# Fitting a nanobody to bacterial IMP dehydrogenase

This site on bacterial inosine-5'-monophosphate dehydrogenase mixes nonpolar side chains, charged groups and exposed backbone. A binder has to cover the greasy patches while giving partners to the polar groups it takes away from water.

Target sequence: MTTVRQLLEEKKHVGYISVPSTATVLQALKIMDERRIGSVMVTDGAKIVGIYTERDYLRKGELEGRVAKDTLIKDVMTTRMVTVHKDTSVDECVALMKQYLIRHLPVAEEGQIVGMVSMRDVMVAAIENRESEIRGLENYILGSEFRS

Starting nanobody: EVQLVESGGGVVQPGGSLRLSCAASGFNFRLSIMSWVRQAPGKGPEWVSSIMPGSDFTLYADSVKGRFTISRDNSKNTLYLQMNSLRPEDTALYYCARDRIFDYARGRSSYYDHSSQGTLVTVSS

Co-folded model of the target and the binder:
Amino acid sequence: MTTVRQLLEEKKHVGYISVPSTATVLQALKIMDERRIGSVMVTDGAKIVGIYTERDYLRKGELEGRVAKDTLIKDVMTTRMVTVHKDTSVDECVALMKQYLIRHLPVAEEGQIVGMVSMRDVMVAAIENRESEIRGLENYILGSEFRS
Amino acid sequence: EVQLVESGGGVVQPGGSLRLSCAASGFNFRLSIMSWVRQAPGKGPEWVSSIMPGSDFTLYADSVKGRFTISRDNSKNTLYLQMNSLRPEDTALYYCARDRIFDYARGRSSYYDHSSQGTLVTVSS
């Protein structure tokens, strides 16, 4: 029932924050820190060409001995992605992330990328849905037990 | 078992149109990236178009943009390619494929885990 549209509406930023593929890792990390976000989209002109995440920084940068100020985003970004729509359900996002072994889903509307959802976003929403269902069942049980 | 069966090929004059279909079975079609690929005589495979699981997000090779339209009907597990304004250089064996994943940096797909056998499209006067 919960959809990507609802996830995007709950985020601080409605769209996405991006850096050019020729930016350095240090430039991207500064933006991620300033905006308090864990990922940025990567562009080449008007085209989306990838995503750069804190996980990429750990795995492709520091653990491989790269220096952030000297490393270009295009050399370490994640390029293989699956795009979903605002009407895609949270459960479908989970299935896609599992099926394709990915942690981020660009969101498209009318042929353009309009946002991004992460595995954290999706998992938090999935947990909240189960908690809401439990509260609803508890209220129904308590209400029916006290009818007189 | 995964099966992809295409149809709709044939001979057409330059400027004409054809619509290819690809019937899929044995996997979750709705949640799959689907692609069309073509192979002209004497050439290697060329990615033509891909459609994402959401059905509204489509990607095209530069050589076919504005002339070809990929679409899908998830209720029928069927992938389509509408080819308009056909040119002699569009002559090729066309096949559909289940894409493993799309590479946004390359702007194309090149990793398929299943493909159909193909249908011949010939554009000649």

All structures and outcomes here are computed rather than measured, with each effect drawn from a comparison of predicted interfaces. Numbering runs sequentially along each chain, without an antibody scheme. Target residues are always labelled as such, and all others belong to the binder.

At the start, binder residues 101 to 105, part of a long loop, lie along target V49 and target T79 to T83. R30, L31 and I33 meet a helix carrying target E92, L96 and Y100. Each step modifies the current lead, the best design so far.

## The long loop and its flanks

Q: True or false: with R30Y/D99Y/I101E/Y104W, predicted binding falls below that of the starting design.

A: True, it is predicted to bind less well, and no reliable pose emerges. Tyrosine cannot keep R30's salt bridge to target E92, and glutamate puts a charge where I101 lay against target R80 and V82. Either could contribute.

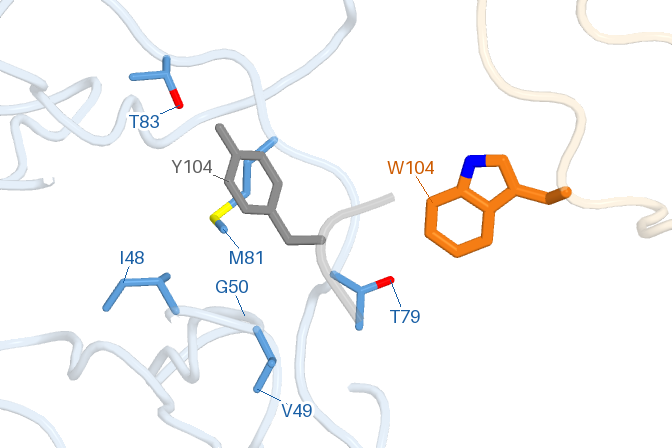
Y104W overlaid on the earlier pose, with the old side chain gray, the new one orange, and target residues including V49, M81 and T83 blue. In every panel, a dashed line is a polar contact in that particular model; the text follows the consensus of the predictions, so the two can differ.

Q: Is D99L/I101F/D103G/Y104F expected to give the target a stronger partner?

A: No, a weaker one is expected, and its placement is uncertain. D103 offers a hydrogen bond to target T79 and a salt bridge to target R80. Glycine lacks that side chain and may also loosen the loop.

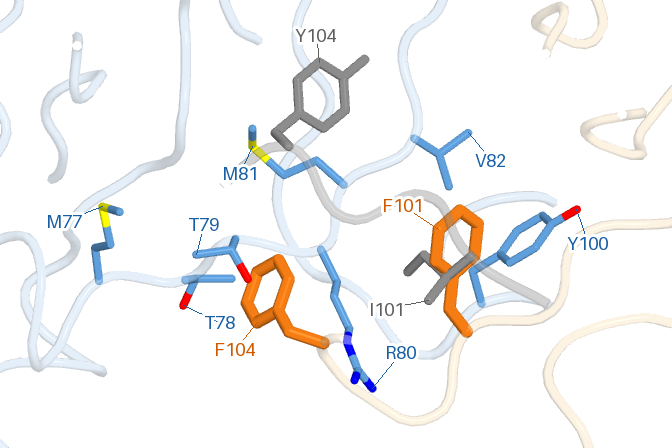
Y104F and I101F overlaid on the earlier pose, near target T79, R80, M81 and V82.

Q: Is R30F/F57Y/R100L bad news for predicted binding?

A: Yes, predicted binding suffers, with no dependable pose. The charge facing target E92 is removed again, and F57 gains a hydroxyl near nonpolar target A108 and I113. R100 only grazed target Y100, but its replacement cannot be excluded as a cause.

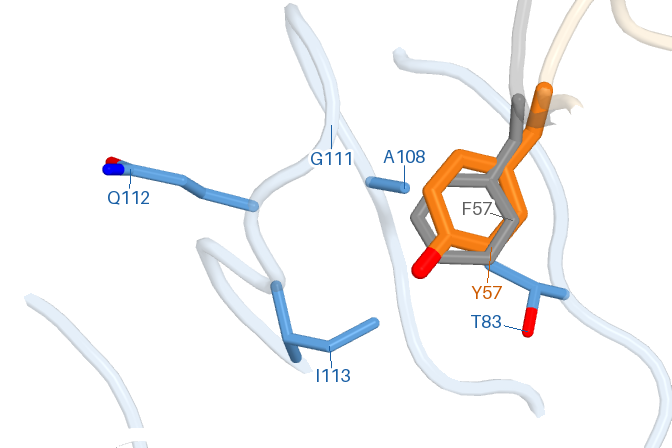
F57Y beside target T83, A108, G111 and I113.

Q: Up, down or flat: where does Y104A send predicted binding?

A: Down, and the modelled binder has no settled position. The Y104 ring rests on target V49 and M81, while its backbone bonds to that of target T79. Alanine retains the backbone groups, so this lone substitution suggests that the large side chain helps anchor the loop.

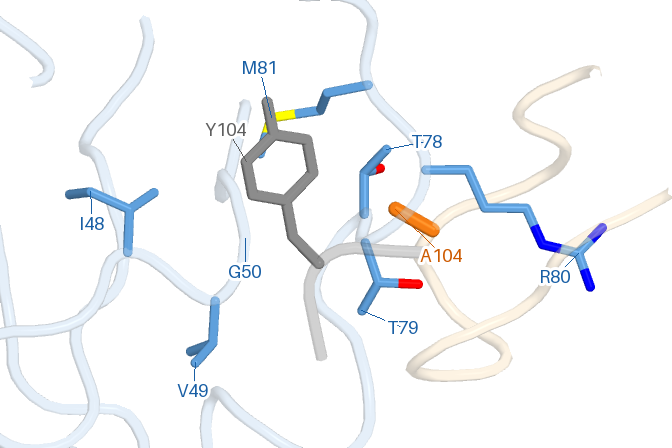
Y104A overlaid on the earlier pose, near target V49, T79 and M81.

## Facing the target's helix and H85

Q: If I33L were the only difference from the current lead, would predicted binding stay the same?

A: No, it is predicted to increase, and this variant becomes the current lead. I33 touched target Y100 and made a backbone hydrogen bond with it, whereas L33 has no lasting contact. The binder shifts: R30 trades target E92 for target D87, and L31 moves from target E92 and L96 to target H85 and D87. These contacts do not readily explain the gain.

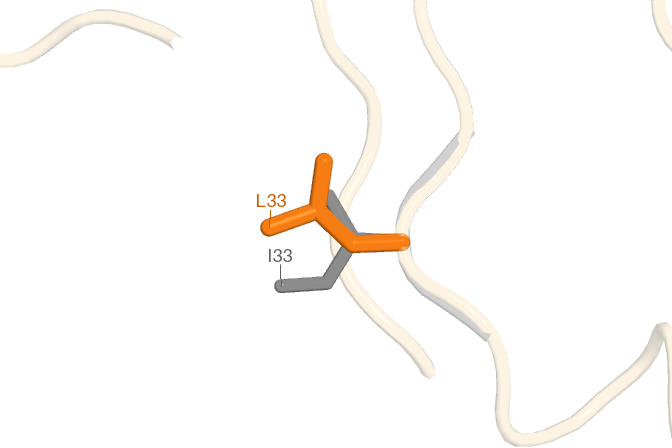
I33L with the old binder overlaid on the new pose and no target residue near enough to draw.

Q: True or false: with L31F/P53R/D56P, the binder is predicted to hold the target less well than the current lead does.

A: True, far less well in the prediction, which yields no trustworthy pose. Phenylalanine may crowd the spot where L31 meets target H85 and D87. P53 and D56 made little contact, but removing one proline and adding another could reshape their loop.

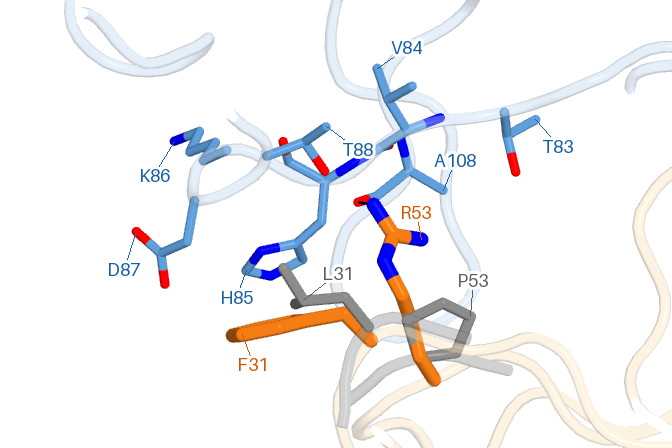
P53R and L31F near target V84, H85 and D87.

## Around target V49, R80 and M81

Q: Should R100L/D103N/Y104I/S110N make a stronger partner for the target?

A: No, a much weaker one is predicted, without a clear pose. In the current lead, R100 forms a salt bridge with target E92, which leucine cannot do. Isoleucine removes the ring lying on target V49, M81 and T83, and hydrogen bonds from D103 and S110 to target T79 and R80 may also suffer.

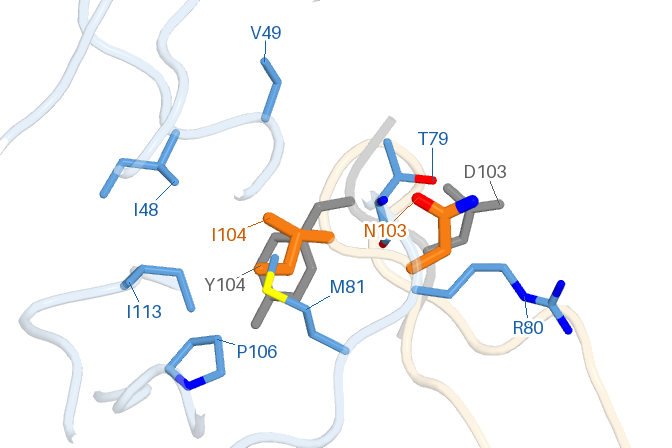
Y104I and D103N near target V49, T79, R80 and M81.

Q: Does R100H/Y104F/S110P spell trouble for predicted binding?

A: Yes, predicted binding suffers badly and the pose becomes unreliable. Mostly neutral histidine is a poor substitute for arginine opposite target E92, and proline cannot offer serine's hydrogen bonding near target R80. Phenylalanine keeps the ring at 104, and its own effect cannot be separated.

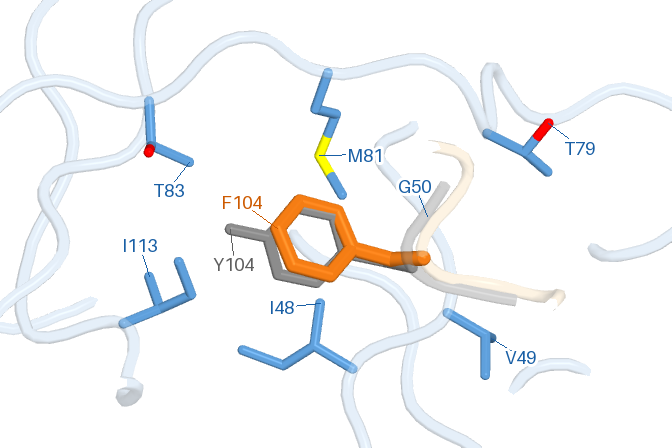
Y104F beside target V49, M81 and T83.

Q: Does predicted binding go up, go down or stay flat with F57L/Y104F/Y111D?

A: Up, by a large predicted margin, and all three substitutions are carried forward. F104 keeps tyrosine's contacts with target V49, M81, T83 and T79. L57 sits on target A108 and G111, where F57 met target E110 and G111. D111, like Y111, only brushes target R80. The pose shifts, returning R30 to target E92 and L31 to target E92 and L96. The hydroxyl at 104 seems dispensable, though no single substitution can claim the gain.

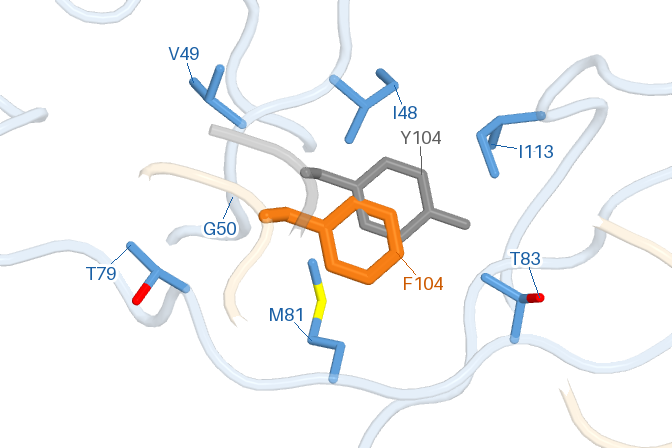
Y104F among target V49, T79, M81 and T83.

Q: With G54S/I101G/S110T/D111E as the only changes, would predicted binding hold steady?

A: No, it is predicted to rise, making this the current lead. S54 reaches target V84 and H85, where glycine had no steady contact. T110 gains a hydrogen bond to target R80, and E111 forms a salt bridge with it, plausibly because glutamate reaches farther than aspartate. G101 gives up most of isoleucine's packing against target R80, M81 and Y100. Elsewhere, D56 and D99 gain hydrogen bonds to target H85 and Y100, respectively.

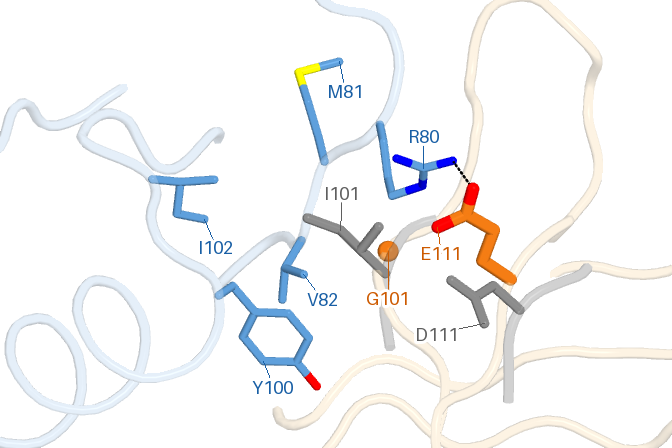
I101G and D111E near target R80, M81 and Y100.

Q: True or false: L57E/R100P/F102Y/F104P weakens predicted binding.

A: True, predicted binding is far weaker, with no convincing pose. F102 and F104 pair their backbones with target M81 and T79. Proline at 104 removes both the aromatic ring and the backbone NH, which probably disturbs this arrangement. Glutamate also brings charge to L57's contact with target A108.

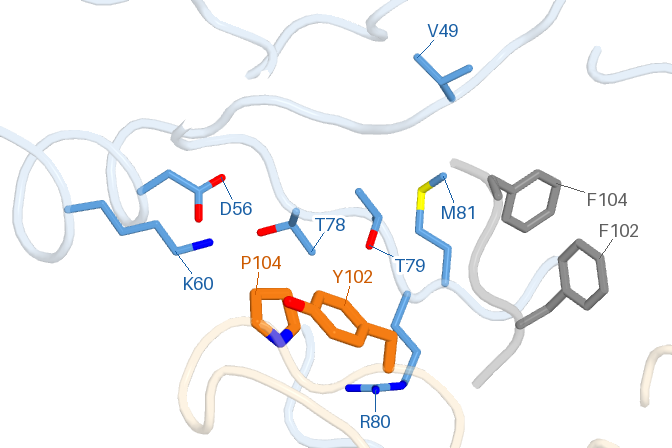
F104P and F102Y overlaid on the earlier pose, near target V49, T79 and M81.

## From target T79 to H85 and Y100

Q: Would D56H/D99W/D103N be expected to give the target a stronger partner?

A: No, a far weaker one is expected, and it cannot be placed reliably. All three aspartates take part in hydrogen bonds: D56 with target H85, D99 with target Y100 through backbone, and D103 with target T79. Added bulk or lost charge may upset them.

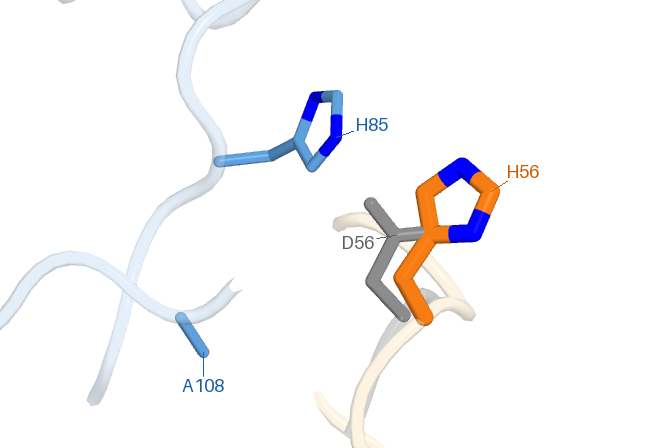
D56H overlaid on the earlier pose, beside target H85 and A108.

Q: Is D99V/G101Q/F102D/D103N bad news for modelled binding?

A: Yes, modelled binding drops sharply, leaving the pose in doubt. G101 only skims target R80 to V82, yet glycine may allow a loop shape that glutamine does not. F102 bonds to target M81 through backbone, so any harm from aspartate there may be indirect.

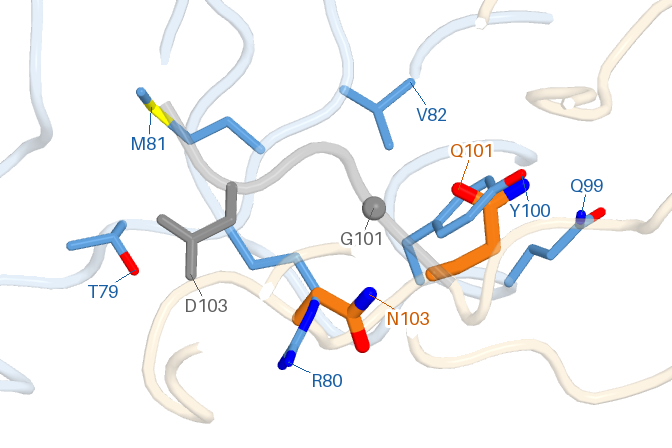
G101Q and D103N overlaid on the earlier pose, near target T79, R80 and Y100.

Q: Up, down or flat: what is predicted for binding with L31I/L33T/M52I/D103N?

A: Far down, with no firm predicted pose. L31 lies against target E92 and L96, L33 now shares a backbone hydrogen bond with target Y100, and M52 covers target V82 and T83. Their replacements all branch next to the backbone and may fit poorly, although D103N could also be responsible.

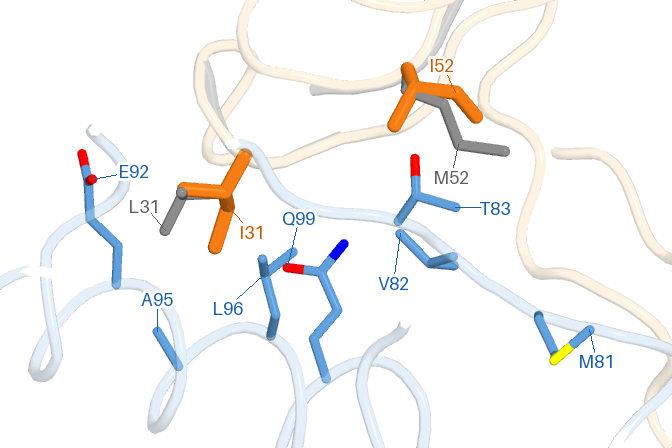
M52I and L31I overlaid on the earlier pose, near target V82, T83, E92 and L96.

Q: If only D56R/L57I/G101A/F102L set a variant apart from the current lead, would predicted binding be unchanged?

A: No, it is predicted to fall steeply, and the placement is unresolved. Arginine puts a long, positive side chain where a short acid bonded to target H85. Isoleucine may also fit target A108 and G111 less well than leucine.

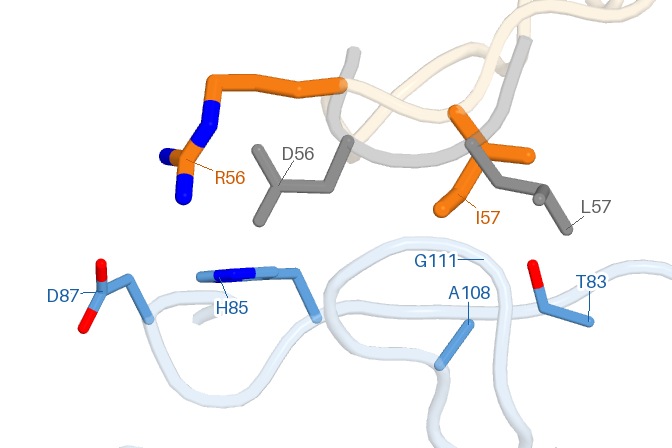
D56R and L57I near target H85, A108 and G111.

Q: True or false: with S54G/F104Y/T110S, predicted binding falls short of the current lead's.

A: True, it is predicted to fall far short, although the pose stays defined. G54 loses serine's contact with target V84 and H85, and S110 loses threonine's hydrogen bond to target R80. Y104 keeps phenylalanine's contacts and adds target T83 and I113, while M52 leaves target T83 and L57 leaves target G111. More contact at one position need not improve the whole interface.

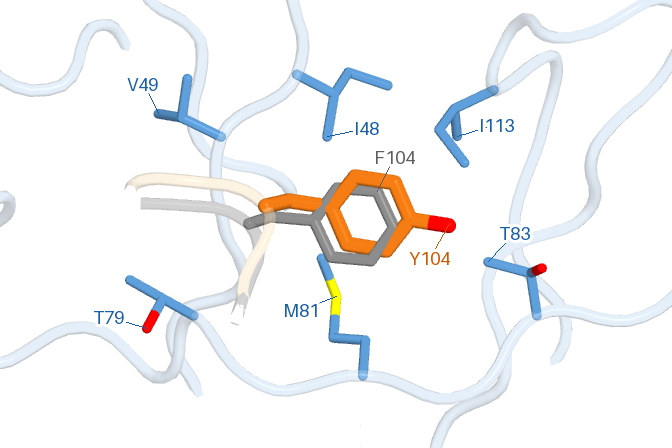
F104Y beside target V49, M81, T83 and I113.

Q: Does R30K/S54D/F104L offer the target a stronger predicted partner?

A: No, a much weaker one is predicted, with no credible pose. Lysine keeps the charge facing target E92 but has less reach, and aspartate adds charge where S54 meets target V84 and H85. Leucine may cover target V49 and M81 less fully than a flat ring does.

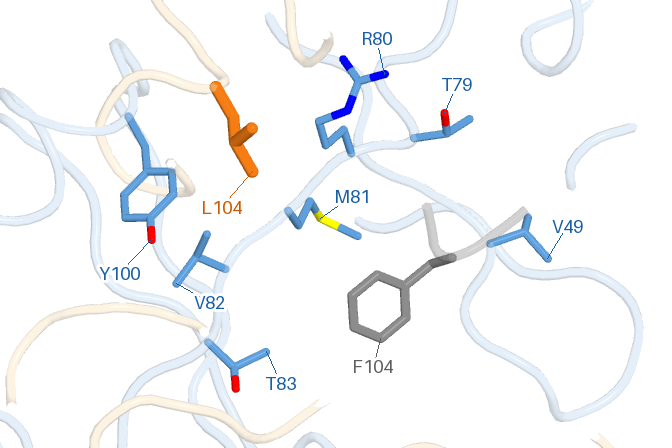
F104L overlaid on the earlier pose, near target V49, T79 and M81.

## What this target wants

The best design overall carries I33L/G54S/F57L/I101G/Y104F/S110T/Y111E and is predicted to bind far better than the start, with a confidently modelled interface.

Final sequence: EVQLVESGGGVVQPGGSLRLSCAASGFNFRLSLMSWVRQAPGKGPEWVSSIMPSSDLTLYADSVKGRFTISRDNSKNTLYLQMNSLRPEDTALYYCARDRGFDFARGRSTEYDHSSQGTLVTVSS

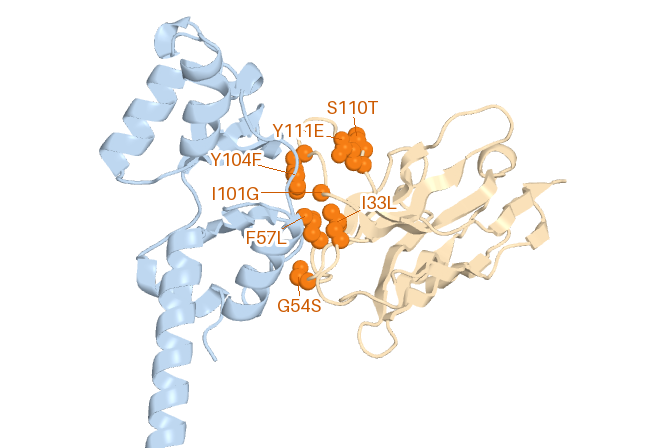
The whole final complex, with the target pale blue, the binder pale orange and side chains that differ from the start as orange spheres.

The predictions favor a long loop whose backbone at 102, 104 and 105 pairs with target M81, T79 and V49, with a phenyl ring at 104 covering target V49 and M81. Polar partners surround it: D103 for target T79, T110 and E111 for target R80, D56 for target H85, and R30 for target E92. Nonpolar L31, M52 and L57 cover target L96, V82 and A108, and small S54 fits beside target V84 and H85. Leucine at 33 is the only gain shown in isolation.

The predictions disfavor trimming 104 to alanine. Every variant with a nonaromatic residue or tryptophan there fares worse, as does every one that adds a proline or replaces R30, D56, D99 or D103. Those changes are best avoided, though most come in groups and their individual costs remain uncertain.